The target is a DUF3347 domain-containing protein from Myxococcia, possibly a single domain of it, and the binder is a 114-residue nanobody (VHH). Nothing here is measured experimentally: all structures and binding effects are computational predictions.

Target sequence: MKPILESYLRIANSLATDSLDGVRQKAGAIAKQAAALDSGSVSGEHAAHYKNVPTNLKKAAQALSKANTLDDAREAFKKLSMPMAMWVTMSKPKDMDVLYCAMAKASWVQKHGNVRNPYYGPKMLDCGEVVGGENHAAHKH

Starting nanobody: QVQLVESGGGLVQVGGSLRLSCVVSGSIFSLFLLGWYRQAPGKRREMVADIFTSGKAYYAGSVKGRFTISRDNAKKTSYLQMNNVKPEDTGVYYCRLFLFMDYWGQGTQVTVSS

Backbone model:
């Protein structure tokens, strides 16, 4: 999951700056890495609520790897962000937040810090509220 | 599977009060965001209220100050307290459970009579 998270965060940063740079390539990497997880990595009762995370990551990453416009990339990224949000919520990797923007009606994952909305970019970069986290005054706007 | 069952709808007089409930089964209720939406005849479904896991709530301007969304994680239940209801509050009210997946209830009718 760490390589997947790293590629995800780079995509999020590109979209937060209104850029497609590296987005399709990083999405292709996620799809490949998620497919390796699908080969039996997640099974049984432990995965009862979250068993579809690898499959959903692969599917959404494949769609994102084919996006030709910023709008299409952002729509596919919304779908990629749901299984990522699930994994972050369950695994609690260090220094990660799940955010939701009501105007975008979509969530994403980012490192703790200033809100960097990948759906609006500079137009509304700070649109988002941390979901389920404690208030970290040093990291809030 | 995840199921959302709304209840508490019905007929209410203008200026009256009504409490809607949504019981959720088969999910990690406490981790999801919750919402209430409504649809009047011939109109699009519109947001009424959303509540975060922290308890922070957001309201449509038309209901702010009159409606209150809340959640009870132990009972896996979302509530919409509707006070000082108006004729324009008439519609089908839908419970929504979202963030990781998007789940909707079947809806409950609210009719405000003069």

Residues are numbered sequentially along each chain, rather than by an antibody scheme. In CDR1 of the starting nanobody, Ile28 rests against target His49 and Tyr50, and Leu33 against target Tyr100 and Val131. In CDR2, Phe52 covers target Tyr100, Glu129 and Val131, while Thr53 hydrogen-bonds to the backbone of target Gly132. The binder's Lys56 forms a salt bridge with that same glutamate, and its Tyr58 adds a hydrogen bond.

In CDR3, Phe98 meets target Tyr100, Leu99 meets target Val131, and Phe100 lies on the target's helical Ala85, Met86 and Thr89. Each round mutates the best design so far, called the parent sequence.

## Round 1: position 99

Engineered into the parent sequence, the Leu99 to Phe mutation is predicted to loosen binding greatly. The leucine, in CDR3, packs against target Val131, whereas the variant has no reliable docking position. Both side chains are hydrophobic, so the larger, rigid ring may simply fit poorly. Leu99 stays.

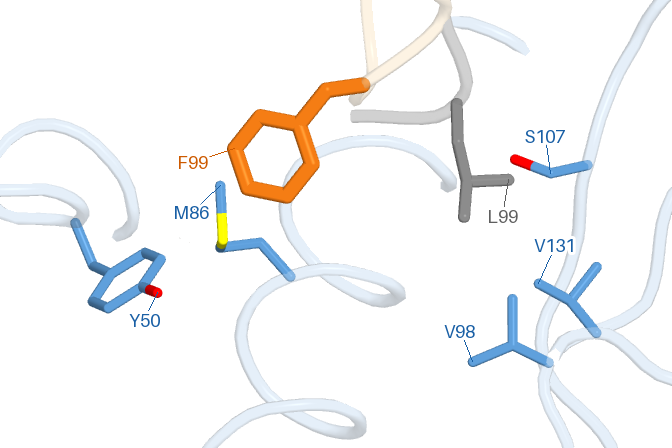
Leu99 to Phe, overlaid on the parent's pose near target Met86, Val98 and Val131, with the old side chain gray, the new one orange and target residues blue. These views use one predicted model apiece and draw its polar contacts as dashes; the discussion ignores those that don't recur across predictions.

## Round 2: positions 53, 98 and 100

The binder with Thr53 to Asn, Phe98 to Tyr and Phe100 to Met is predicted to underperform the parent sequence by a wide margin. These mutations alter the hydrogen-bonding partner of target Gly132, add a hydroxyl near target Tyr100, and replace the ring on the helix with a flexible chain. No dependable complex emerges, the effects cannot be separated, and all three are dropped.

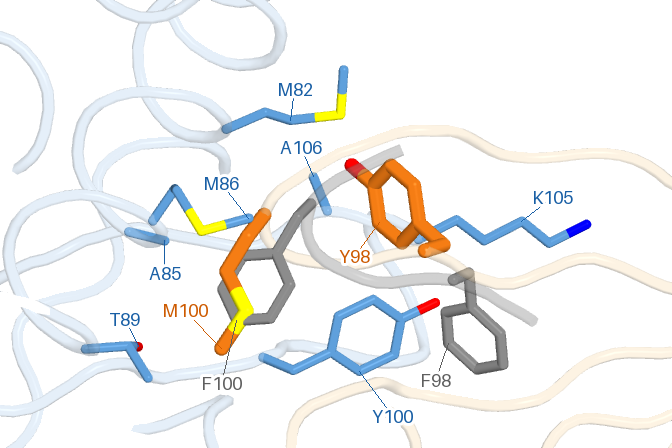
Phe100 to Met and Phe98 to Tyr, with target Met82, Ala85, Met86, Thr89 and Tyr100.

## Round 3: positions 52 and 100

Predicted affinity (Phe52 to Ala, Phe100 to Gly): a steep decline from the parent sequence. One ring covers target Tyr100, Glu129 and Val131, and the other covers target Ala85, Met86 and Thr89. Without them the binder's placement is uncertain, plausibly because so much nonpolar surface disappears at once. Neither mutation is kept.

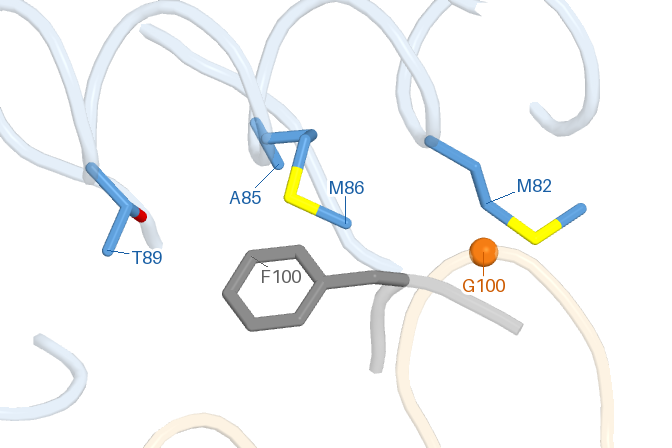
Phe100 to Gly, superimposed on the parent's pose beside target Met82, Ala85, Met86 and Thr89.

## Round 4: positions 31 and 52

Adding Leu31 to Pro and Phe52 to Asn to the binder is expected to make binding much weaker. Leu31, in CDR1, only grazes target Thr89 and Met90, but proline could distort its loop. Asparagine puts a small polar group where a ring lay on target Tyr100 and Val131. Either might explain the lack of a convincing pose, and the parent sequence stands.

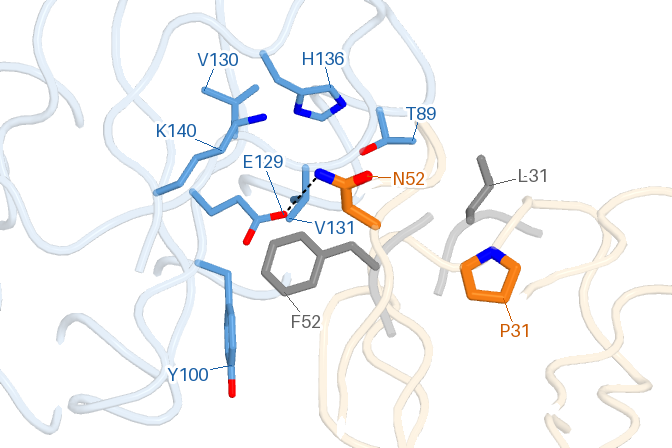
Phe52 to Asn and Leu31 to Pro, near target Thr89, Tyr100, Glu129 and Val131.

## Round 5: positions 28, 52 and 101

Engineered into the parent sequence, the Ile28 to Leu, Phe52 to Leu and Met101 to Ala mutations tighten predicted binding greatly. Leu28 keeps target His49 and exchanges Tyr50 for Met86. Leu52 retains target Tyr100 and Glu129, though not Val131 in this model. Ala101, in CDR3, brushes target Met82 where the methionine had no stable partner, and framework Met47 now reaches target Lys105.

Reshaped side chains that remain nonpolar may let the binder seat more closely, but no single mutation can take the credit. All three enter the parent sequence.

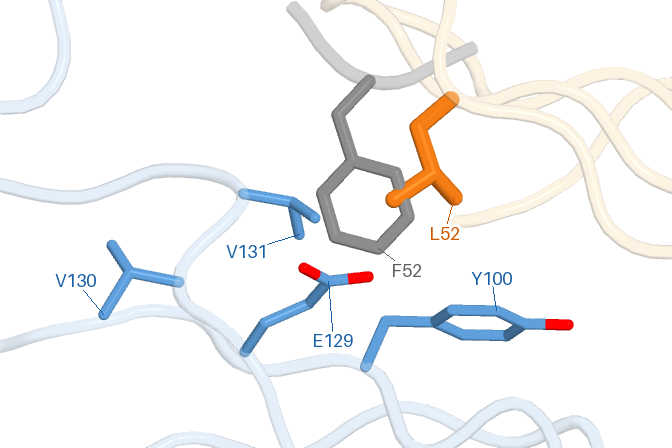
Phe52 to Leu, with target Tyr100, Glu129, Val130 and Val131.

## Round 6: position 100

The binder with Phe100 to Pro falls far short of the parent sequence in predicted binding. The ring's contacts with target Ala85, Met86 and Thr89 give way to an unresolved binding mode. Proline offers much less surface to the helix and also constrains the CDR3 backbone, and either could matter. Phe100 is retained.

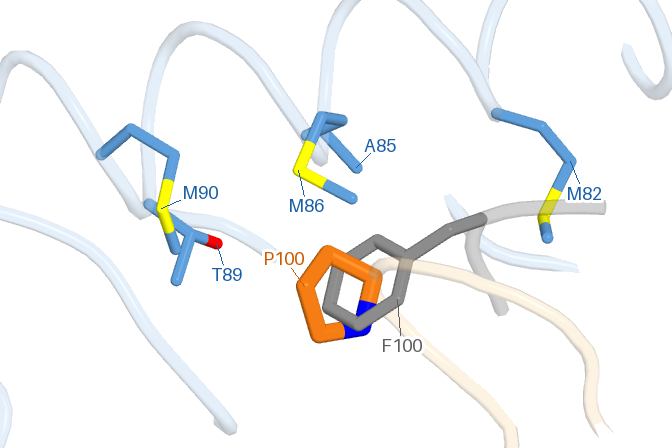
Phe100 to Pro, beside target Ala85, Met86, Thr89 and Met90.

## Round 7: positions 32 and 53

Predicted affinity (Phe32 to Arg, Thr53 to Pro): a clear improvement over the parent sequence. Position 32, in CDR1, has no persistent target contact before or after. Thr53 by now only skims target Val131, and Pro53 has no consistent partner here.

The gains lie elsewhere: the binder's framework Tyr37 packs against target Lys105, and its Arg96 hydrogen-bonds to that lysine's backbone. Binder Leu99 trades target Val131 for Ala85. An indirect effect on loop shape is possible, though the contacts do not reveal which mutation is responsible. Both are carried forward.

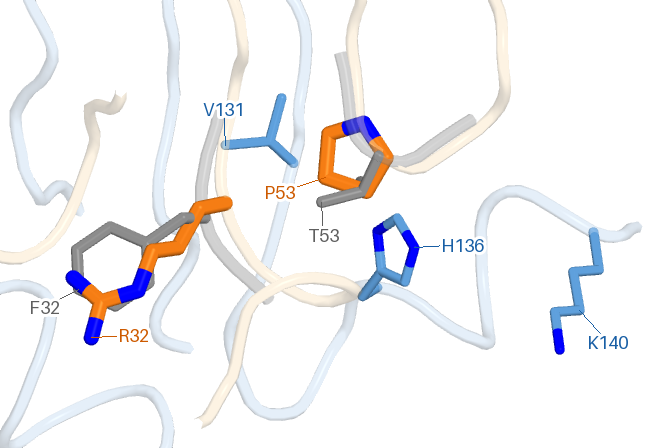
Thr53 to Pro and Phe32 to Arg, with target Val131, His136 and Lys140.

## Round 8: position 52

Adding Leu52 to Glu to the binder is expected to weaken binding sharply. In the current parent, the leucine touches target Tyr100, Glu129 and Val131, but the variant cannot be placed with confidence. A carboxylate here would probably lose hydration against the nonpolar surfaces and repel target Glu129. Leu52 stays.

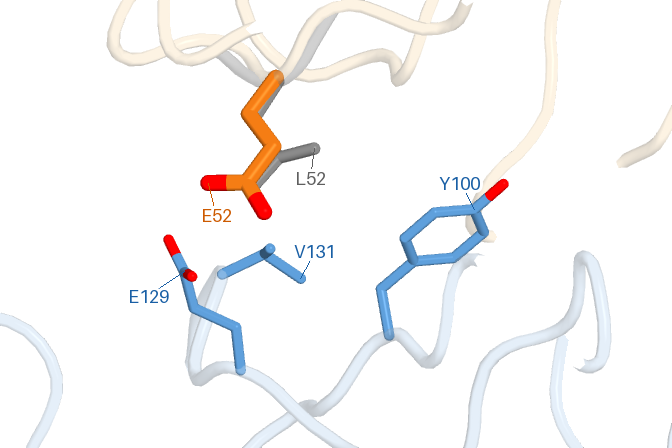
Leu52 to Glu, overlaid on the parent's pose among target Tyr100, Glu129 and Val131.

## Round 9: position 99

Engineered into the parent sequence, the Leu99 to Gly mutation loosens predicted binding severely. Glycine removes the side chain resting on target Ala85 and makes CDR3 more flexible, and no trustworthy pose remains. Together with the phenylalanine of round 1, this suggests a position that needs some bulk, but of a particular size and shape. The mutation is discarded.

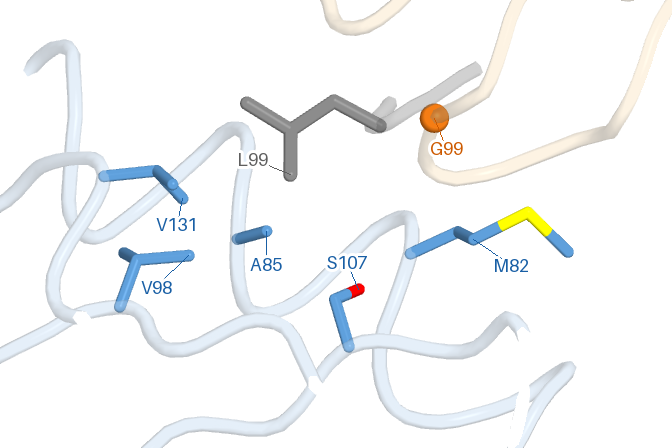
Leu99 to Gly, superimposed on the parent's pose near target Met82, Ala85 and Val131.

## Round 10: positions 28 and 102

The binder with Leu28 to Arg and Asp102 to Gly is predicted to bind far less well than the parent sequence. Leu28 sits against target His49, Met86 and Met90, a largely nonpolar patch likely to be inhospitable to a charge. Asp102, in CDR3, contacts target Met82, and glycine removes that side chain. The variant has no well-defined pose to distinguish these explanations, and both mutations are dropped.

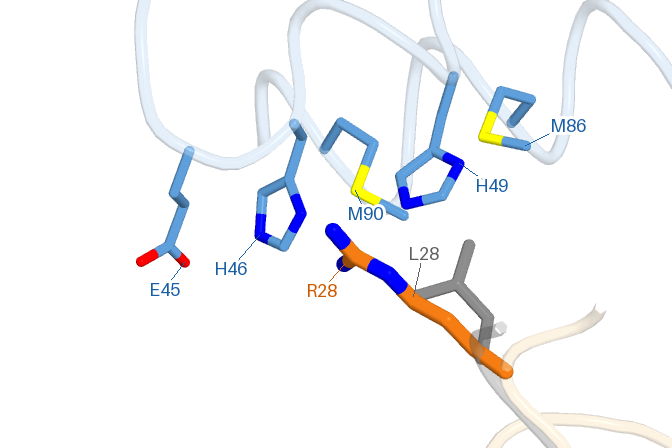
Leu28 to Arg, overlaid on the parent's pose beside target His49, Met86 and Met90.

## Round 11: positions 31, 56 and 58

Predicted affinity (Leu31 to Ile, Lys56 to Gln, Tyr58 to Glu): a large decline from the parent sequence, with no reliable bound arrangement. Leu31 has only glancing contact with target Thr89 and Met90. Lys56 supplies the salt bridge to target Glu129, while Tyr58 hydrogen-bonds to it and packs on target Ala102. Removing a positive charge and adding a negative one near that glutamate is a plausible cause, though not an isolated one. None is kept.

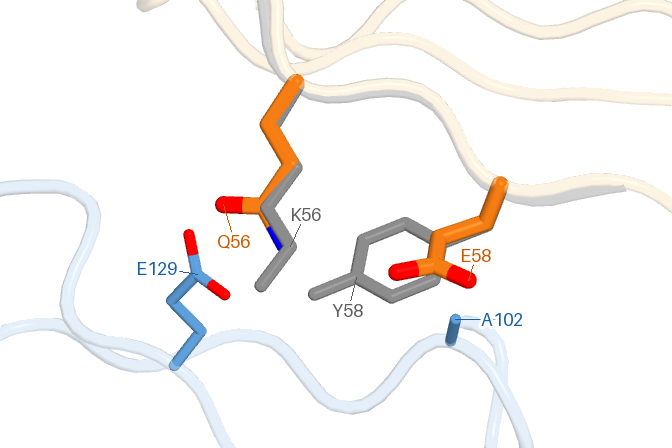
Tyr58 to Glu and Lys56 to Gln, laid over the parent's pose with target Ala102 and Glu129.

## Round 12: positions 27, 28 and 58

Adding Ser27 to Gly, Leu28 to Val and Tyr58 to Val to the binder is expected to make binding far weaker. Gly27 loses the serine's light touch on target His49. Val28 only grazes target His49 and Met90 and no longer reaches Met86. Val58 scarcely meets target Ala102 and cannot hydrogen-bond to Glu129 through its side chain. The binder shifts position, consistent with shorter side chains failing to span the gaps. The parent sequence is unchanged.

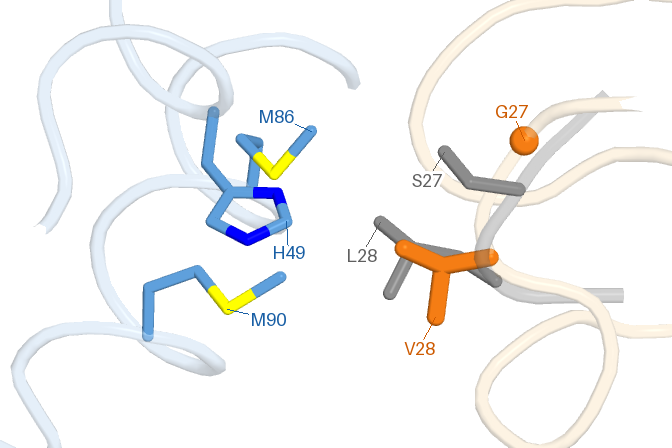
Leu28 to Val and Ser27 to Gly, near target His49, Met86 and Met90.

## Round 13: position 56

Engineered into the parent sequence, the Lys56 to Asn mutation is predicted to loosen binding substantially. Asparagine hydrogen-bonds to target Glu129, but the lysine's salt bridge and packing are gone. The bond from binder Arg96 to the backbone of target Lys105 is also lost. A short neutral group appears to be a poor substitute for a long, positively charged one, so Lys56 remains.

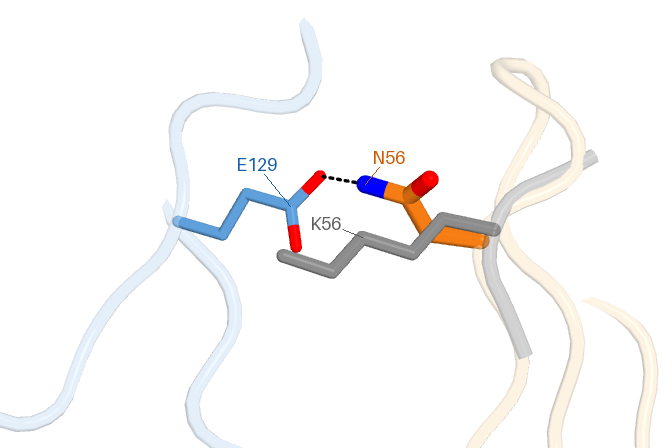
Lys56 to Asn, beside target Glu129.

## Round 14: positions 31, 52 and 100

The binder with Leu31 to Gly, Leu52 to Phe and Phe100 to Trp trails the parent sequence by a wide margin in predicted binding, and its docking is uncertain. Glycine removes a marginal contact with target Thr89 and Met90. Phenylalanine restores a ring that the starting design accommodates over target Tyr100. Tryptophan might crowd target Ala85, Met86 and Thr89, but its effect is not tested alone. All three are set aside.

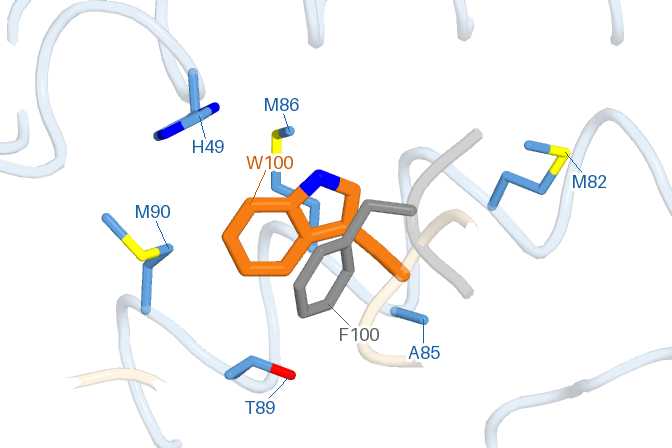
Phe100 to Trp, with target Met82, Ala85, Met86, Thr89 and Met90.

## Round 15: position 99

Predicted affinity (Leu99 to Tyr): a major decline from the parent sequence. Leucine packs on target Ala85, while tyrosine yields no credible pose. As with phenylalanine, the ring may be too large or too rigid for this space, and the hydroxyl would need a polar partner. Leu99 stays.

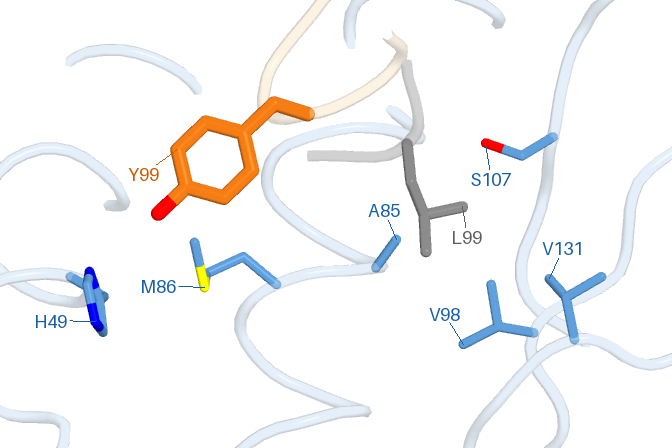
Leu99 to Tyr, overlaid on the parent's pose near target Ala85, Met86, Val98 and Val131.

## Round 16: positions 50 and 96

Adding Asp50 to Gln and Arg96 to Lys to the binder is expected to weaken binding greatly. In CDR2, Gln50 preserves the aspartate's hydrogen bond to target Tyr100 but loses its packing. In CDR3, Lys96 fails to reproduce the arginine's bond to the backbone of target Lys105, and binder Tyr37 loses that residue too. A new hydrogen bond from binder Ser27 to target His49 does not compensate. Arginine's reach and geometry may matter beyond its charge, although Gln50 could also be responsible. Neither is kept.

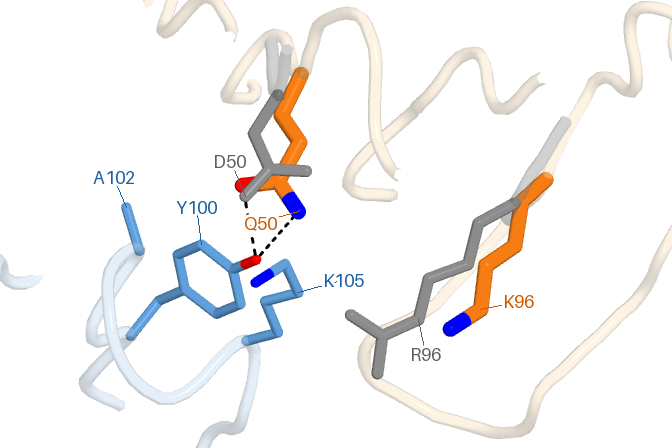
Asp50 to Gln and Arg96 to Lys, with target Tyr100, Ala102 and Lys105.

## Round 17: positions 58 and 99

Engineered into the parent sequence, the Tyr58 to Leu and Leu99 to Tyr mutations loosen predicted binding markedly, leaving no dependable pose. Leu58 lacks the ring and hydroxyl that engage target Ala102 and Glu129. Tyr99, replacing the leucine on target Ala85, is already very unfavorable alone, so little can be concluded about Leu58. Both are dropped.

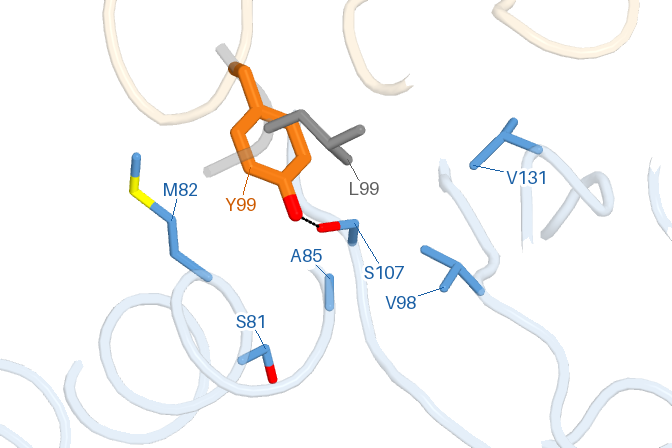
Leu99 to Tyr, near target Met82, Ala85, Val98 and Val131.

## Round 18: position 33

The binder with Leu33 to Ile is predicted to clearly outbind the parent sequence. In the parent, this CDR1 leucine packs on target Tyr100, whereas isoleucine engages both Tyr100 and Val131. Branching closer to the backbone seems to suit this nonpolar surface at no change in size. Binder Tyr58 loses its hydrogen bond to target Glu129, suggesting that this bond is dispensable. Ile33 is carried forward.

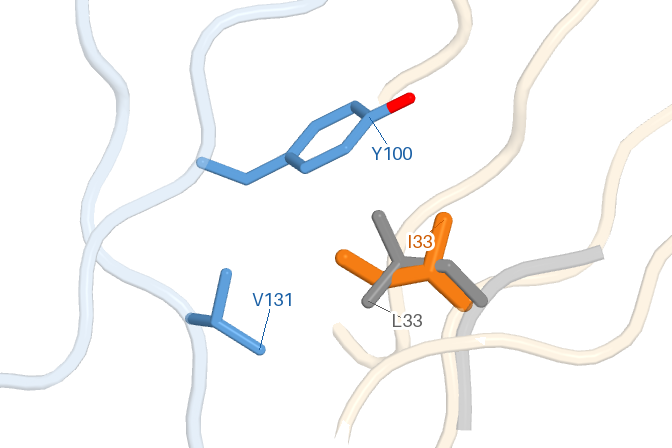
Leu33 to Ile, with target Tyr100 and Val131.

## The final design and what the target favors

The best design is the product of round 18, carrying Ile28 to Leu, Phe32 to Arg, Leu33 to Ile, Phe52 to Leu, Thr53 to Pro and Met101 to Ala. Its predicted binding is far better than that of the start, and its interface is modelled with confidence.

Final nanobody: QVQLVESGGGLVQVGGSLRLSCVVSGSLFSLRILGWYRQAPGKRREMVADILPSGKAYYAGSVKGRFTISRDNAKKTSYLQMNNVKPEDTGVYYCRLFLFADYWGQGTQVTVSS

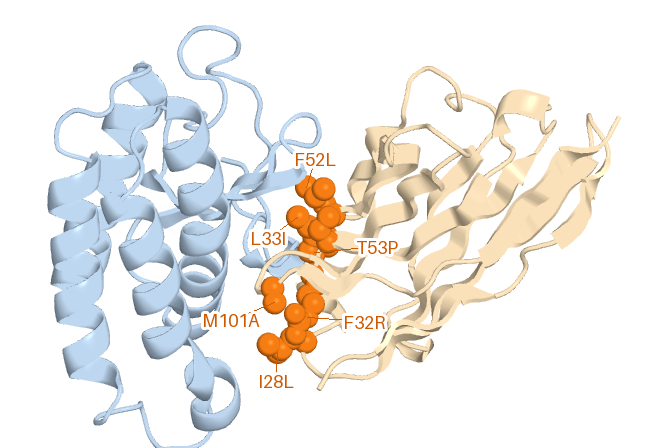
The whole final complex, with the target pale blue, the binder pale orange and side chains that differ from the start as orange spheres.

On the target's helices, the predictions favor hydrophobic side chains with enough reach. Binder Leu28 covers target His49, Met86 and Met90, and binder Phe100 covers target Ala85, Met86 and Thr89. Binder Leu99 spans target Ala85 and Val131, and appears to need a medium-sized aliphatic side chain.

Around target Tyr100, they favor a mostly nonpolar cluster of binder Ile33, Leu52 and Phe98, with Asp50 supplying a hydrogen bond. Binder Phe98 also reaches target Met82, Ala106 and Ser107, while binder Pro53 now lies on target Val131 and binder Tyr58 on target Ala102. Target Glu129 calls for a long positive side chain, as in binder Lys56. Target Lys105 is held by packing from binder Tyr37 and a hydrogen bond to its backbone from binder Arg96.

Single mutations argue for avoiding aromatic rings or glycine at binder position 99, proline at 100, a negative charge at 52 and a short neutral replacement at 56. With less certainty, since they come only in combinations, the predictions also disfavor shrinking or charging binder positions 28 and 58, and replacing the Asp50 and Arg96 pair.